# A minibinder against a putative Rosaceae protein kinase

The starting design is a 73-residue minibinder that lays one helix and one strand against a putative non-specific serine/threonine protein kinase from Rosaceae.

Target sequence: MLSGELPISLGNCQSLEVLYLQGNLFNGHVPSSMKELRGIRDLDLSRNDLSGYIPQFFERFGNLENLNLSFNQFWGTVPTGGIFKNASATLVAGNARLCGGMASFFSNYISTFF

Starting binder: MRARMSRSERLSLLDAAEELIERALRAGGGFVLEAYEVDDDGNRERPAYDFDVDADTPRRAFARVRRYREELR

Predicted starting complex, target first:
Amino acid sequence: MLSGELPISLGNCQSLEVLYLQGNLFNGHVPSSMKELRGIRDLDLSRNDLSGYIPQFFERFGNLENLNLSFNQFWGTVPTGGIFKNASATLVAGNARLCGGMASFFSNYISTFF
Amino acid sequence: MRARMSRSERLSLLDAAEELIERALRAGGGFVLEAYEVDDDGNRERPAYDFDVDADTPRRAFARVRRYREELR
Repeated sequence: MLSGELPISLGNCQSLEVLYLQGNLFNGHVPSSMKELRGIRDLDLSRNDLSGYIPQFFERFGNLENLNLSFNQFWGTVPTGGIFKNASATLVAGNARLCGGMASFFSNYISTFF
Repeated sequence: MRARMSRSERLSLLDAAEELIERALRAGGGFVLEAYEVDDDGNRERPAYDFDVDADTPRRAFARVRRYREELR
């Protein structure tokens, strides 16, 4: 299984259109260098151990047609622009710590009960 | 649309692909990476770089990296 952090060196390639890394053991955060992948069309990072916030820069990828971030350890909020407006093209399920989920409401309920 | 791939962009992509291939040789796993070159009119004909690697093919992927590097010489 591929592991460690995502390679920073991919960040310089505007010509990269397809990147499938799903089903591995990649960890850490999506590196900020990937903001330069502006030509990306299909990106699948699902079923890894990626963590941190889902980068807002994914909203700026105008050619992006499919984005799969499901089954990782992402936290924070899901971006609302760009491809994230297209529910069939963007998969974020299986990230238990994303904000606005059931845990957030459950914690608030417990606090107010005491 | 996109500019043609510079030599520096090509070398960076090959370095990243080679790093992933080396990890696959040691620990298994796979990846797909496709990069396209466009002309001044933005047309694409075929991938400039095309890797489809799983646990059974890392050695073939190394051979492709060597061939691509030779083409840059």

The binder's first helix runs along target Pro7, Ser9, Leu10 and Cys13, and the following turn hydrogen-bonds to target Met1, Leu2 and Asn24. Its first strand pairs with the backbone of target Glu17, Val18 and Tyr20, while binder Arg2 and Arg44 form salt bridges with target Glu17.

All structures and binding outcomes here are computed predictions, not measurements. Each variant carries substitutions in the parent, meaning the best binder so far.

## Arg2 to Ile, Glu34 to Phe, Tyr36 to Asp

The predicted consequence is weakened binding. Phe34 keeps the strand pairing, but Ile2 gives up the salt bridge to target Glu17. Asp36 loses a backbone bond to target Ser15 and brings negative charge near that same glutamate, so poorer electrostatics may contribute.

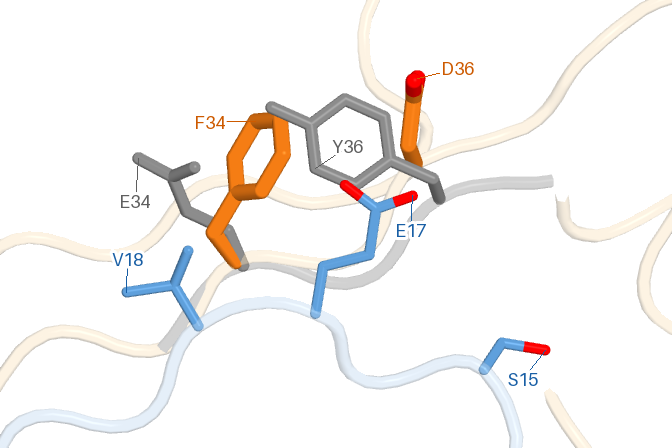
Glu34 to Phe and Tyr36 to Asp near target Ser15, Glu17 and Val18, with old side chains gray, new ones orange and target residues blue. The close-ups each come from a single predicted structure, whose polar contacts are dashed; some don't hold up in repeat predictions, and the text doesn't count them.

## Leu13 to Thr, Ala16 to Ser

For this binder, the pair is binding-neutral in the model. Ser16 trades packing on target Ser9 and Leu10 for hydrogen bonds to that serine, while Thr13 only grazes target Cys13. Polar gains may offset lost packing, and the parent stays.

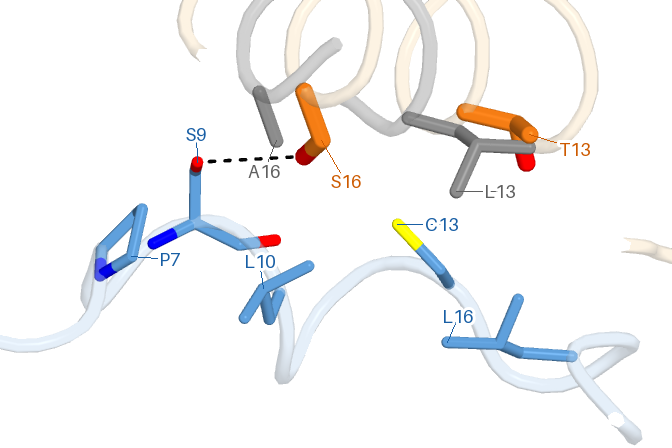
Ala16 to Ser and Leu13 to Thr beside target Ser9, Leu10 and Cys13.

## Glu9 to Met, Gly28 to Met, Ala35 to Lys

Once these are introduced, the design is predicted to bind far more weakly, with no reliable placement on the target. Methionine cannot reproduce Glu9's hydrogen bonds to the backbone of target Gln14 and Ser15. It may also strain the turn at Gly28, while Lys35 adds bulk beside target Ser15.

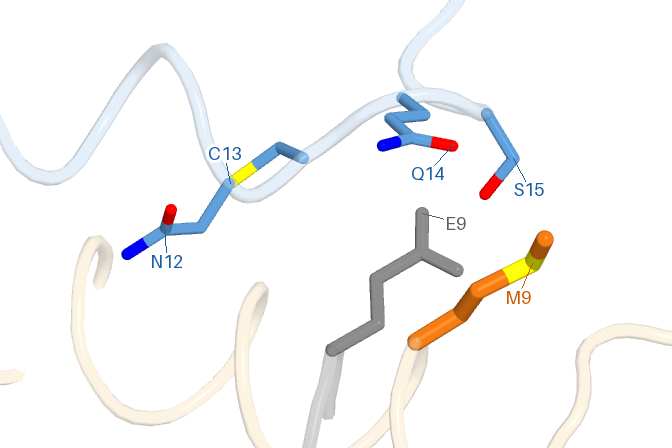
Glu9 to Met near target Cys13, Gln14 and Ser15.

## Val32 to Arg, Ala35 to Pro

Against the parent, this variant wins on predicted affinity and replaces it. Arg32 still pairs with and packs on target Tyr20, and Pro35 still rests on target Ser15. Elsewhere, binder Glu19 gains a hydrogen bond to target Ser9 as binder Glu9 loses its bonds. Arginine suits aromatic neighbours and proline stiffens a backbone, but neither is tested alone.

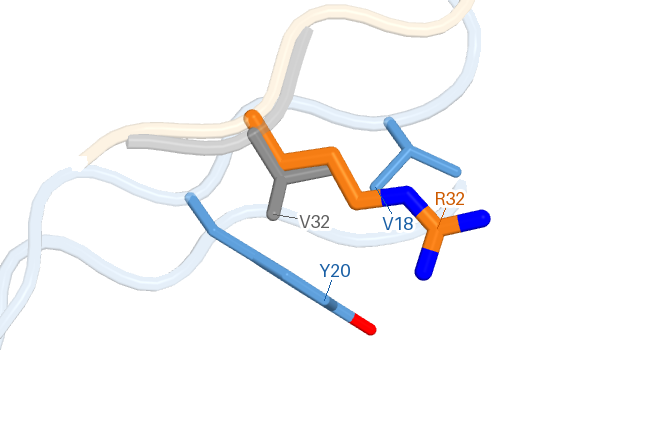
Val32 to Arg beside target Val18 and Tyr20.

## Ser12 to Ala, Glu34 to Arg

Predicted affinity matches the parent's, so neither is kept. Ala12 touches target Asn12 as serine did. Arg34 preserves the strand pairing and removes a like-charge approach to target Glu17, without forming a salt bridge here.

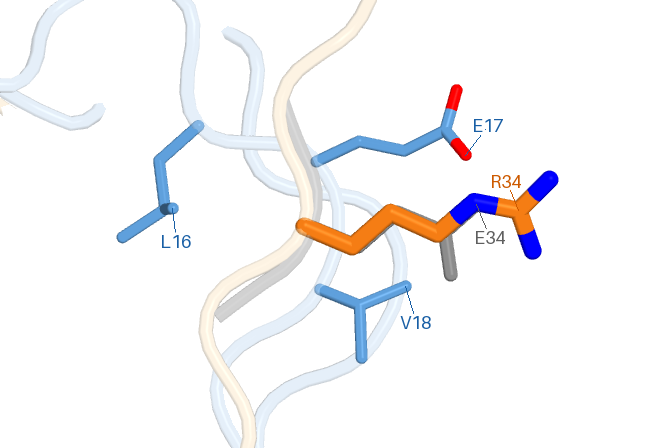
Glu34 to Arg alongside target Leu16, Glu17 and Val18.

## Leu20 to Tyr, Arg23 to Lys, Gly29 to Tyr

Placed in the parent, these shift predicted binding very unfavorably, leaving no dependable pose. Tyrosine may crowd Leu20's site against target Pro7 and Leu21, or the turn at Gly29. Lysine may not match Arg23's hydrogen bonds to the backbone of target Ser3 and Glu5.

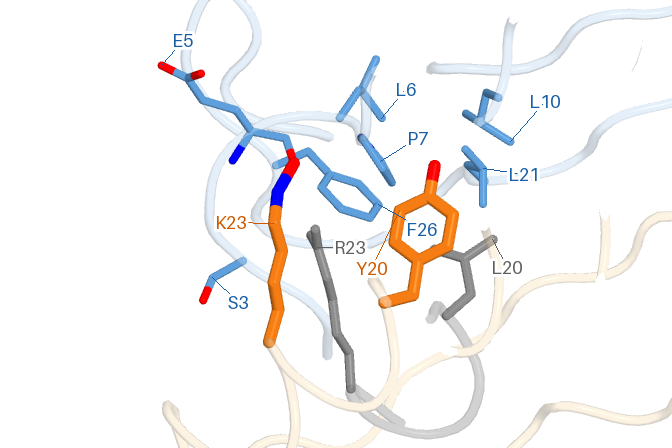
Leu20 to Tyr and Arg23 to Lys near target Ser3, Glu5, Pro7 and Leu21.

## Leu13 to Val, Pro35 to Ala, Glu37 to Asn

The modelled result is preserved binding, and the parent stays. Val13 keeps target Cys13 but lets go of target Leu16, Ala35 only brushes target Ser15, and position 37 makes no lasting contact either way. Proline therefore seems dispensable at 35, at least in this combination.

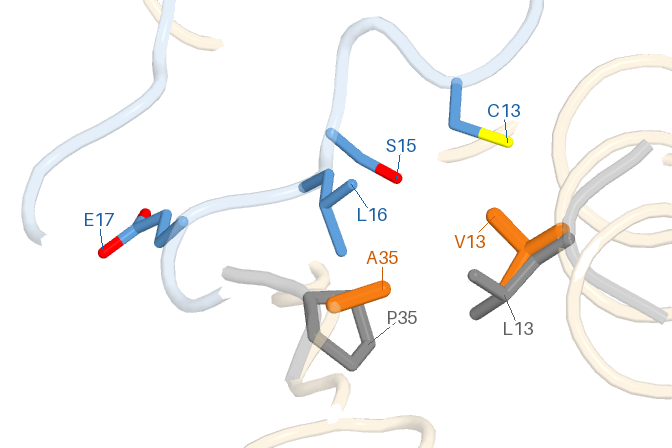
Leu13 to Val and Pro35 to Ala near target Cys13, Ser15 and Leu16.

## Ser12 to Ala, Ala27 to Asp, Pro58 to Ala

These help predicted binding, and all are carried forward. Ala12 still meets target Asn12, Asp27 keeps the backbone bond to target Met1, and position 58 stays off the interface. Binder Leu20 regains target Phe26. Alanine's preference for helices could help, but the contacts explain little, and Ala12 appeared in an earlier tie.

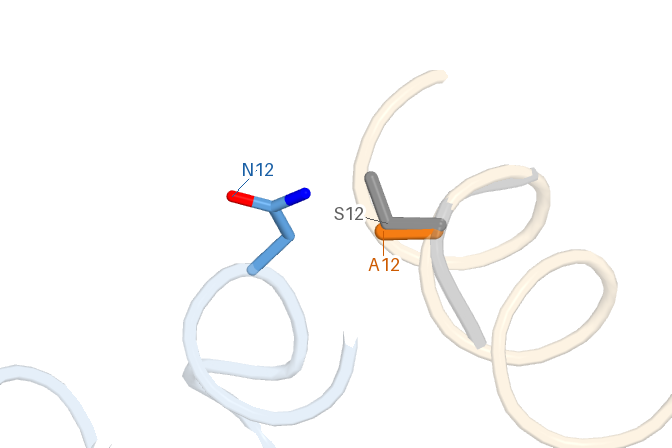
Ser12 to Ala next to target Asn12.

## Asp27 to Asn, Glu34 to Ile, Tyr36 to Phe

With these introduced, the binder is predicted to be neither tighter nor weaker, so the parent stands. All three keep their backbone hydrogen bonds, which may be why the side chains can vary. Phe36 extends its packing to target Ser15, Leu16 and Gly39 without a net gain.

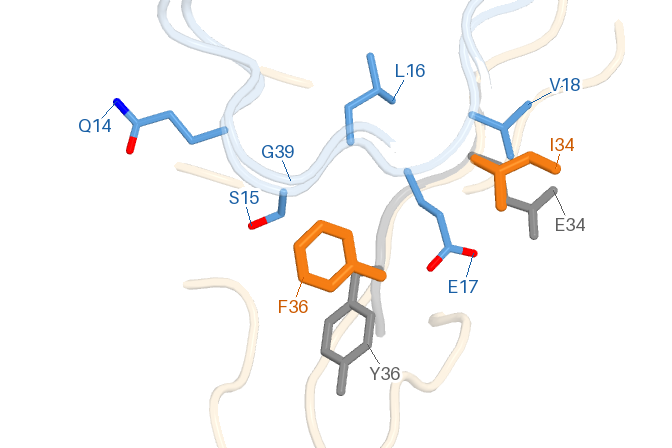
Tyr36 to Phe and Glu34 to Ile near target Ser15, Glu17, Val18 and Gly39.

## Ala12 to Phe, Glu19 to Leu, Leu20 to Thr

This variant loses heavily on predicted affinity and has no trustworthy pose. Leu19 cannot replace glutamate's hydrogen bond to target Ser9, and Thr20 is probably too short and polar for target Pro7, Leu21 and Phe26. Phe12 may also crowd target Asn12.

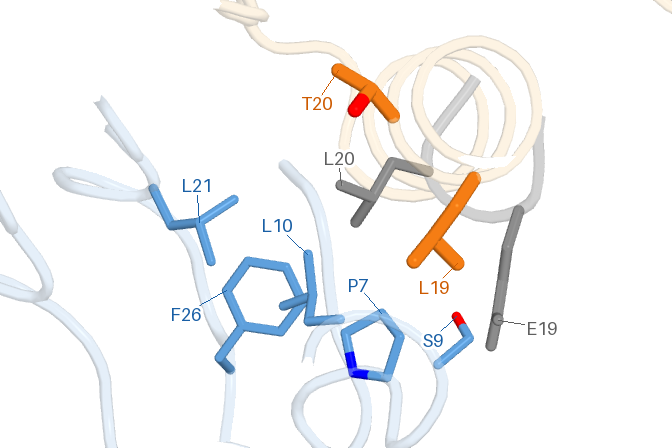
Leu20 to Thr and Glu19 to Leu, laid onto the parent's pose near target Pro7, Ser9, Leu21 and Phe26.

## Leu13 to Val, Glu34 to Arg

Computed affinity is about level with the parent, which stays. Val13 retains target Cys13. Arg34 now forms a salt bridge with target Glu17 but also approaches target Arg41, so attraction and repulsion may roughly cancel.

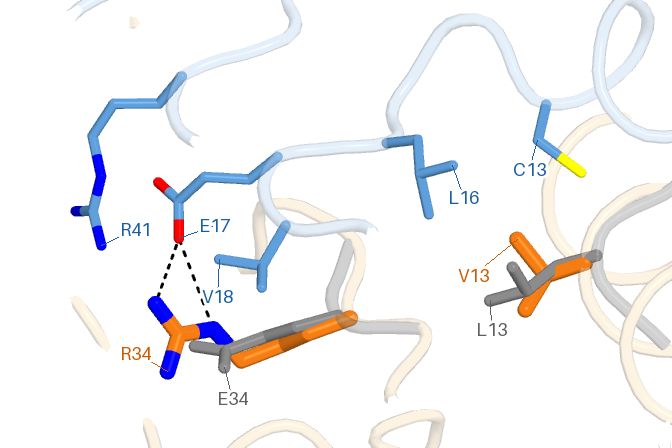
Glu34 to Arg and Leu13 to Val near target Cys13, Glu17 and Arg41.

## Gly29 to Phe, Phe31 to Arg

In the parent, this pair shifts predicted binding sharply for the worse, and no convincing complex emerges. Arg31 puts a charge where phenylalanine packed on target Leu2. Phe29 adds a ring to a glycine turn that skims target Met1, Leu2 and Asn24. Either could be responsible.

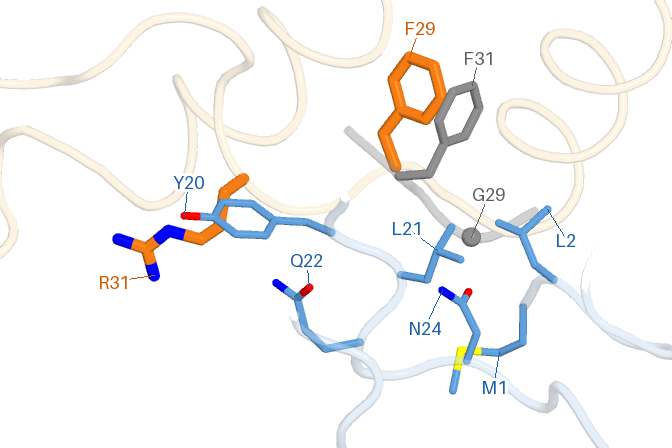
Gly29 to Phe and Phe31 to Arg, laid onto the parent's pose near target Met1, Leu2 and Asn24.

## Glu9 to Lys, Leu13 to Met, Leu20 to Phe

The expected consequence is greatly weakened binding. Position 9 remains peripheral, while Met13 adds target Ser15 and Leu16, and Phe20 adds target Leu10. Binder Glu19, however, loses its bond to target Ser9. Larger side chains may displace the helix, so more contact need not mean a better fit.

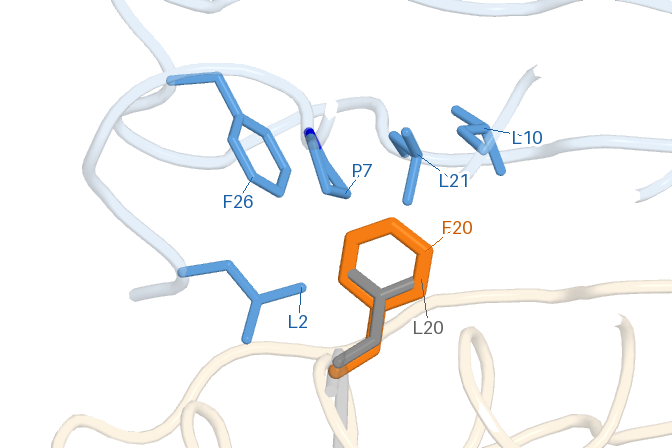
Leu20 to Phe among target Pro7, Leu10, Leu21 and Phe26.

## Glu19 to Gly, Arg23 to Asp, Ala24 to Met

For this binder, the set hinders predicted binding. Gly19 abandons target Pro7 and Ser9, and Asp23 loses the backbone bonds to target Ser3 and Glu5. Met24 reaches target Leu2, but binder Leu20 loses its packing, suggesting that the helix has come loose.

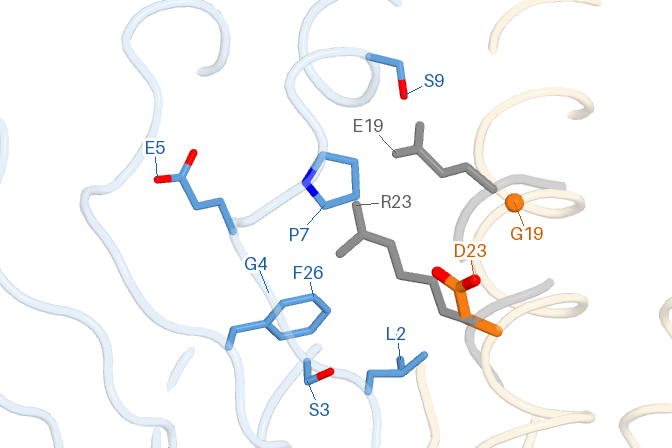
Arg23 to Asp and Glu19 to Gly near target Ser3, Glu5, Pro7 and Ser9.

## Glu22 to Arg, Glu34 to Arg, Arg46 to Pro

Once these are in, the design becomes a tighter binder in the model and the new parent. Arg34 swaps repulsion from target Glu17 for a salt bridge, though it again nears target Arg41. Positions 22 and 46 make no persistent target contact. Since earlier Arg34 variants only tied, these two may contribute through overall charge or loop rigidity.

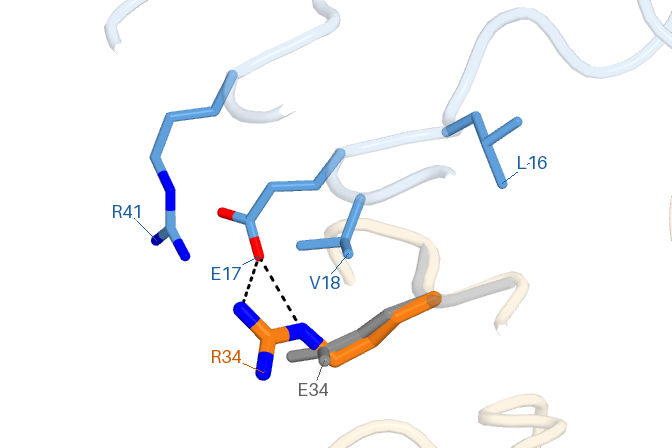
Glu34 to Arg near target Glu17, Val18 and Arg41.

## Arg23 to Leu, Pro35 to Val

Against the parent, this variant loses on predicted affinity. Leu23 packs on target Leu2 in place of hydrogen-bonding to target Ser3 and Glu5. Val35 adds target Leu16, but binder Tyr36 loses its backbone bond to target Ser15. The new hydrophobic contacts apparently fail to compensate.

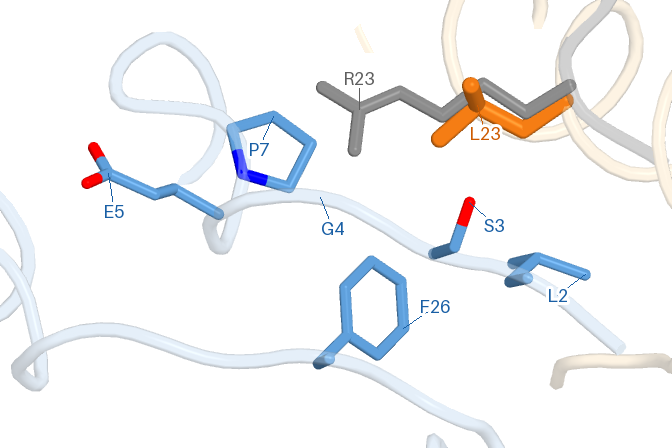
Arg23 to Leu near target Leu2, Ser3 and Glu5.

## Glu19 to Thr, Gly28 to Met, Arg32 to Phe

Predicted affinity falls far below the parent's. Thr19 keeps target Pro7 but loses the bond to target Ser9, and Met28 loses the backbone bond to target Leu2. Phe32 retains target Tyr20 and adds target Val18. The lost bonds are plausible causes, though none is isolated.

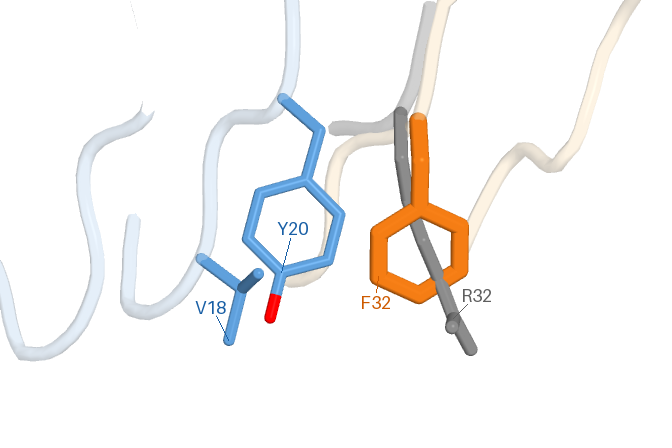
Arg32 to Phe beside target Val18 and Tyr20.

## The resulting design

The best design carries Ser12 to Ala, Glu22 to Arg, Ala27 to Asp, Val32 to Arg, Glu34 to Arg, Ala35 to Pro, Arg46 to Pro and Pro58 to Ala. It is predicted to bind far better than the start, with a confidently modelled interface.

Final binder: MRARMSRSERLALLDAAEELIRRALRDGGGFRLRPYEVDDDGNREPPAYDFDVDADTARRAFARVRRYREELR

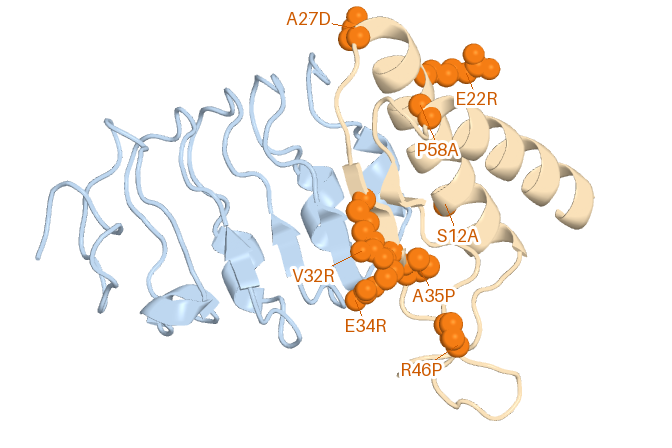
The final complex, with the target pale blue, the binder pale orange and side chains that differ from the start as orange spheres.

## What this target wants

On the binder's helix, the predictions favor Glu19 hydrogen-bonding to target Ser9, a leucine-sized group at 20 against target Pro7, Leu21 and Phe26, and Arg23 reaching the backbone of target Ser3 and Glu5. They also favor glycines at 28 and 29, and hydrophobic Phe31 on target Leu2. Every variant altering one of these fares worse, although always alongside other substitutions.

Along the strand, they favor intact backbone pairing, with Arg32 on target Tyr20, Arg34 near target Glu17 and an aromatic ring at 36. Positions 13, 27, 34 and 35 tolerate some variation, and small residues suit 12. The changes to avoid are bulk in the turn or at 20, aspartate at 36 beside target Glu17, and trading hydrogen bonds for extra hydrophobic contact.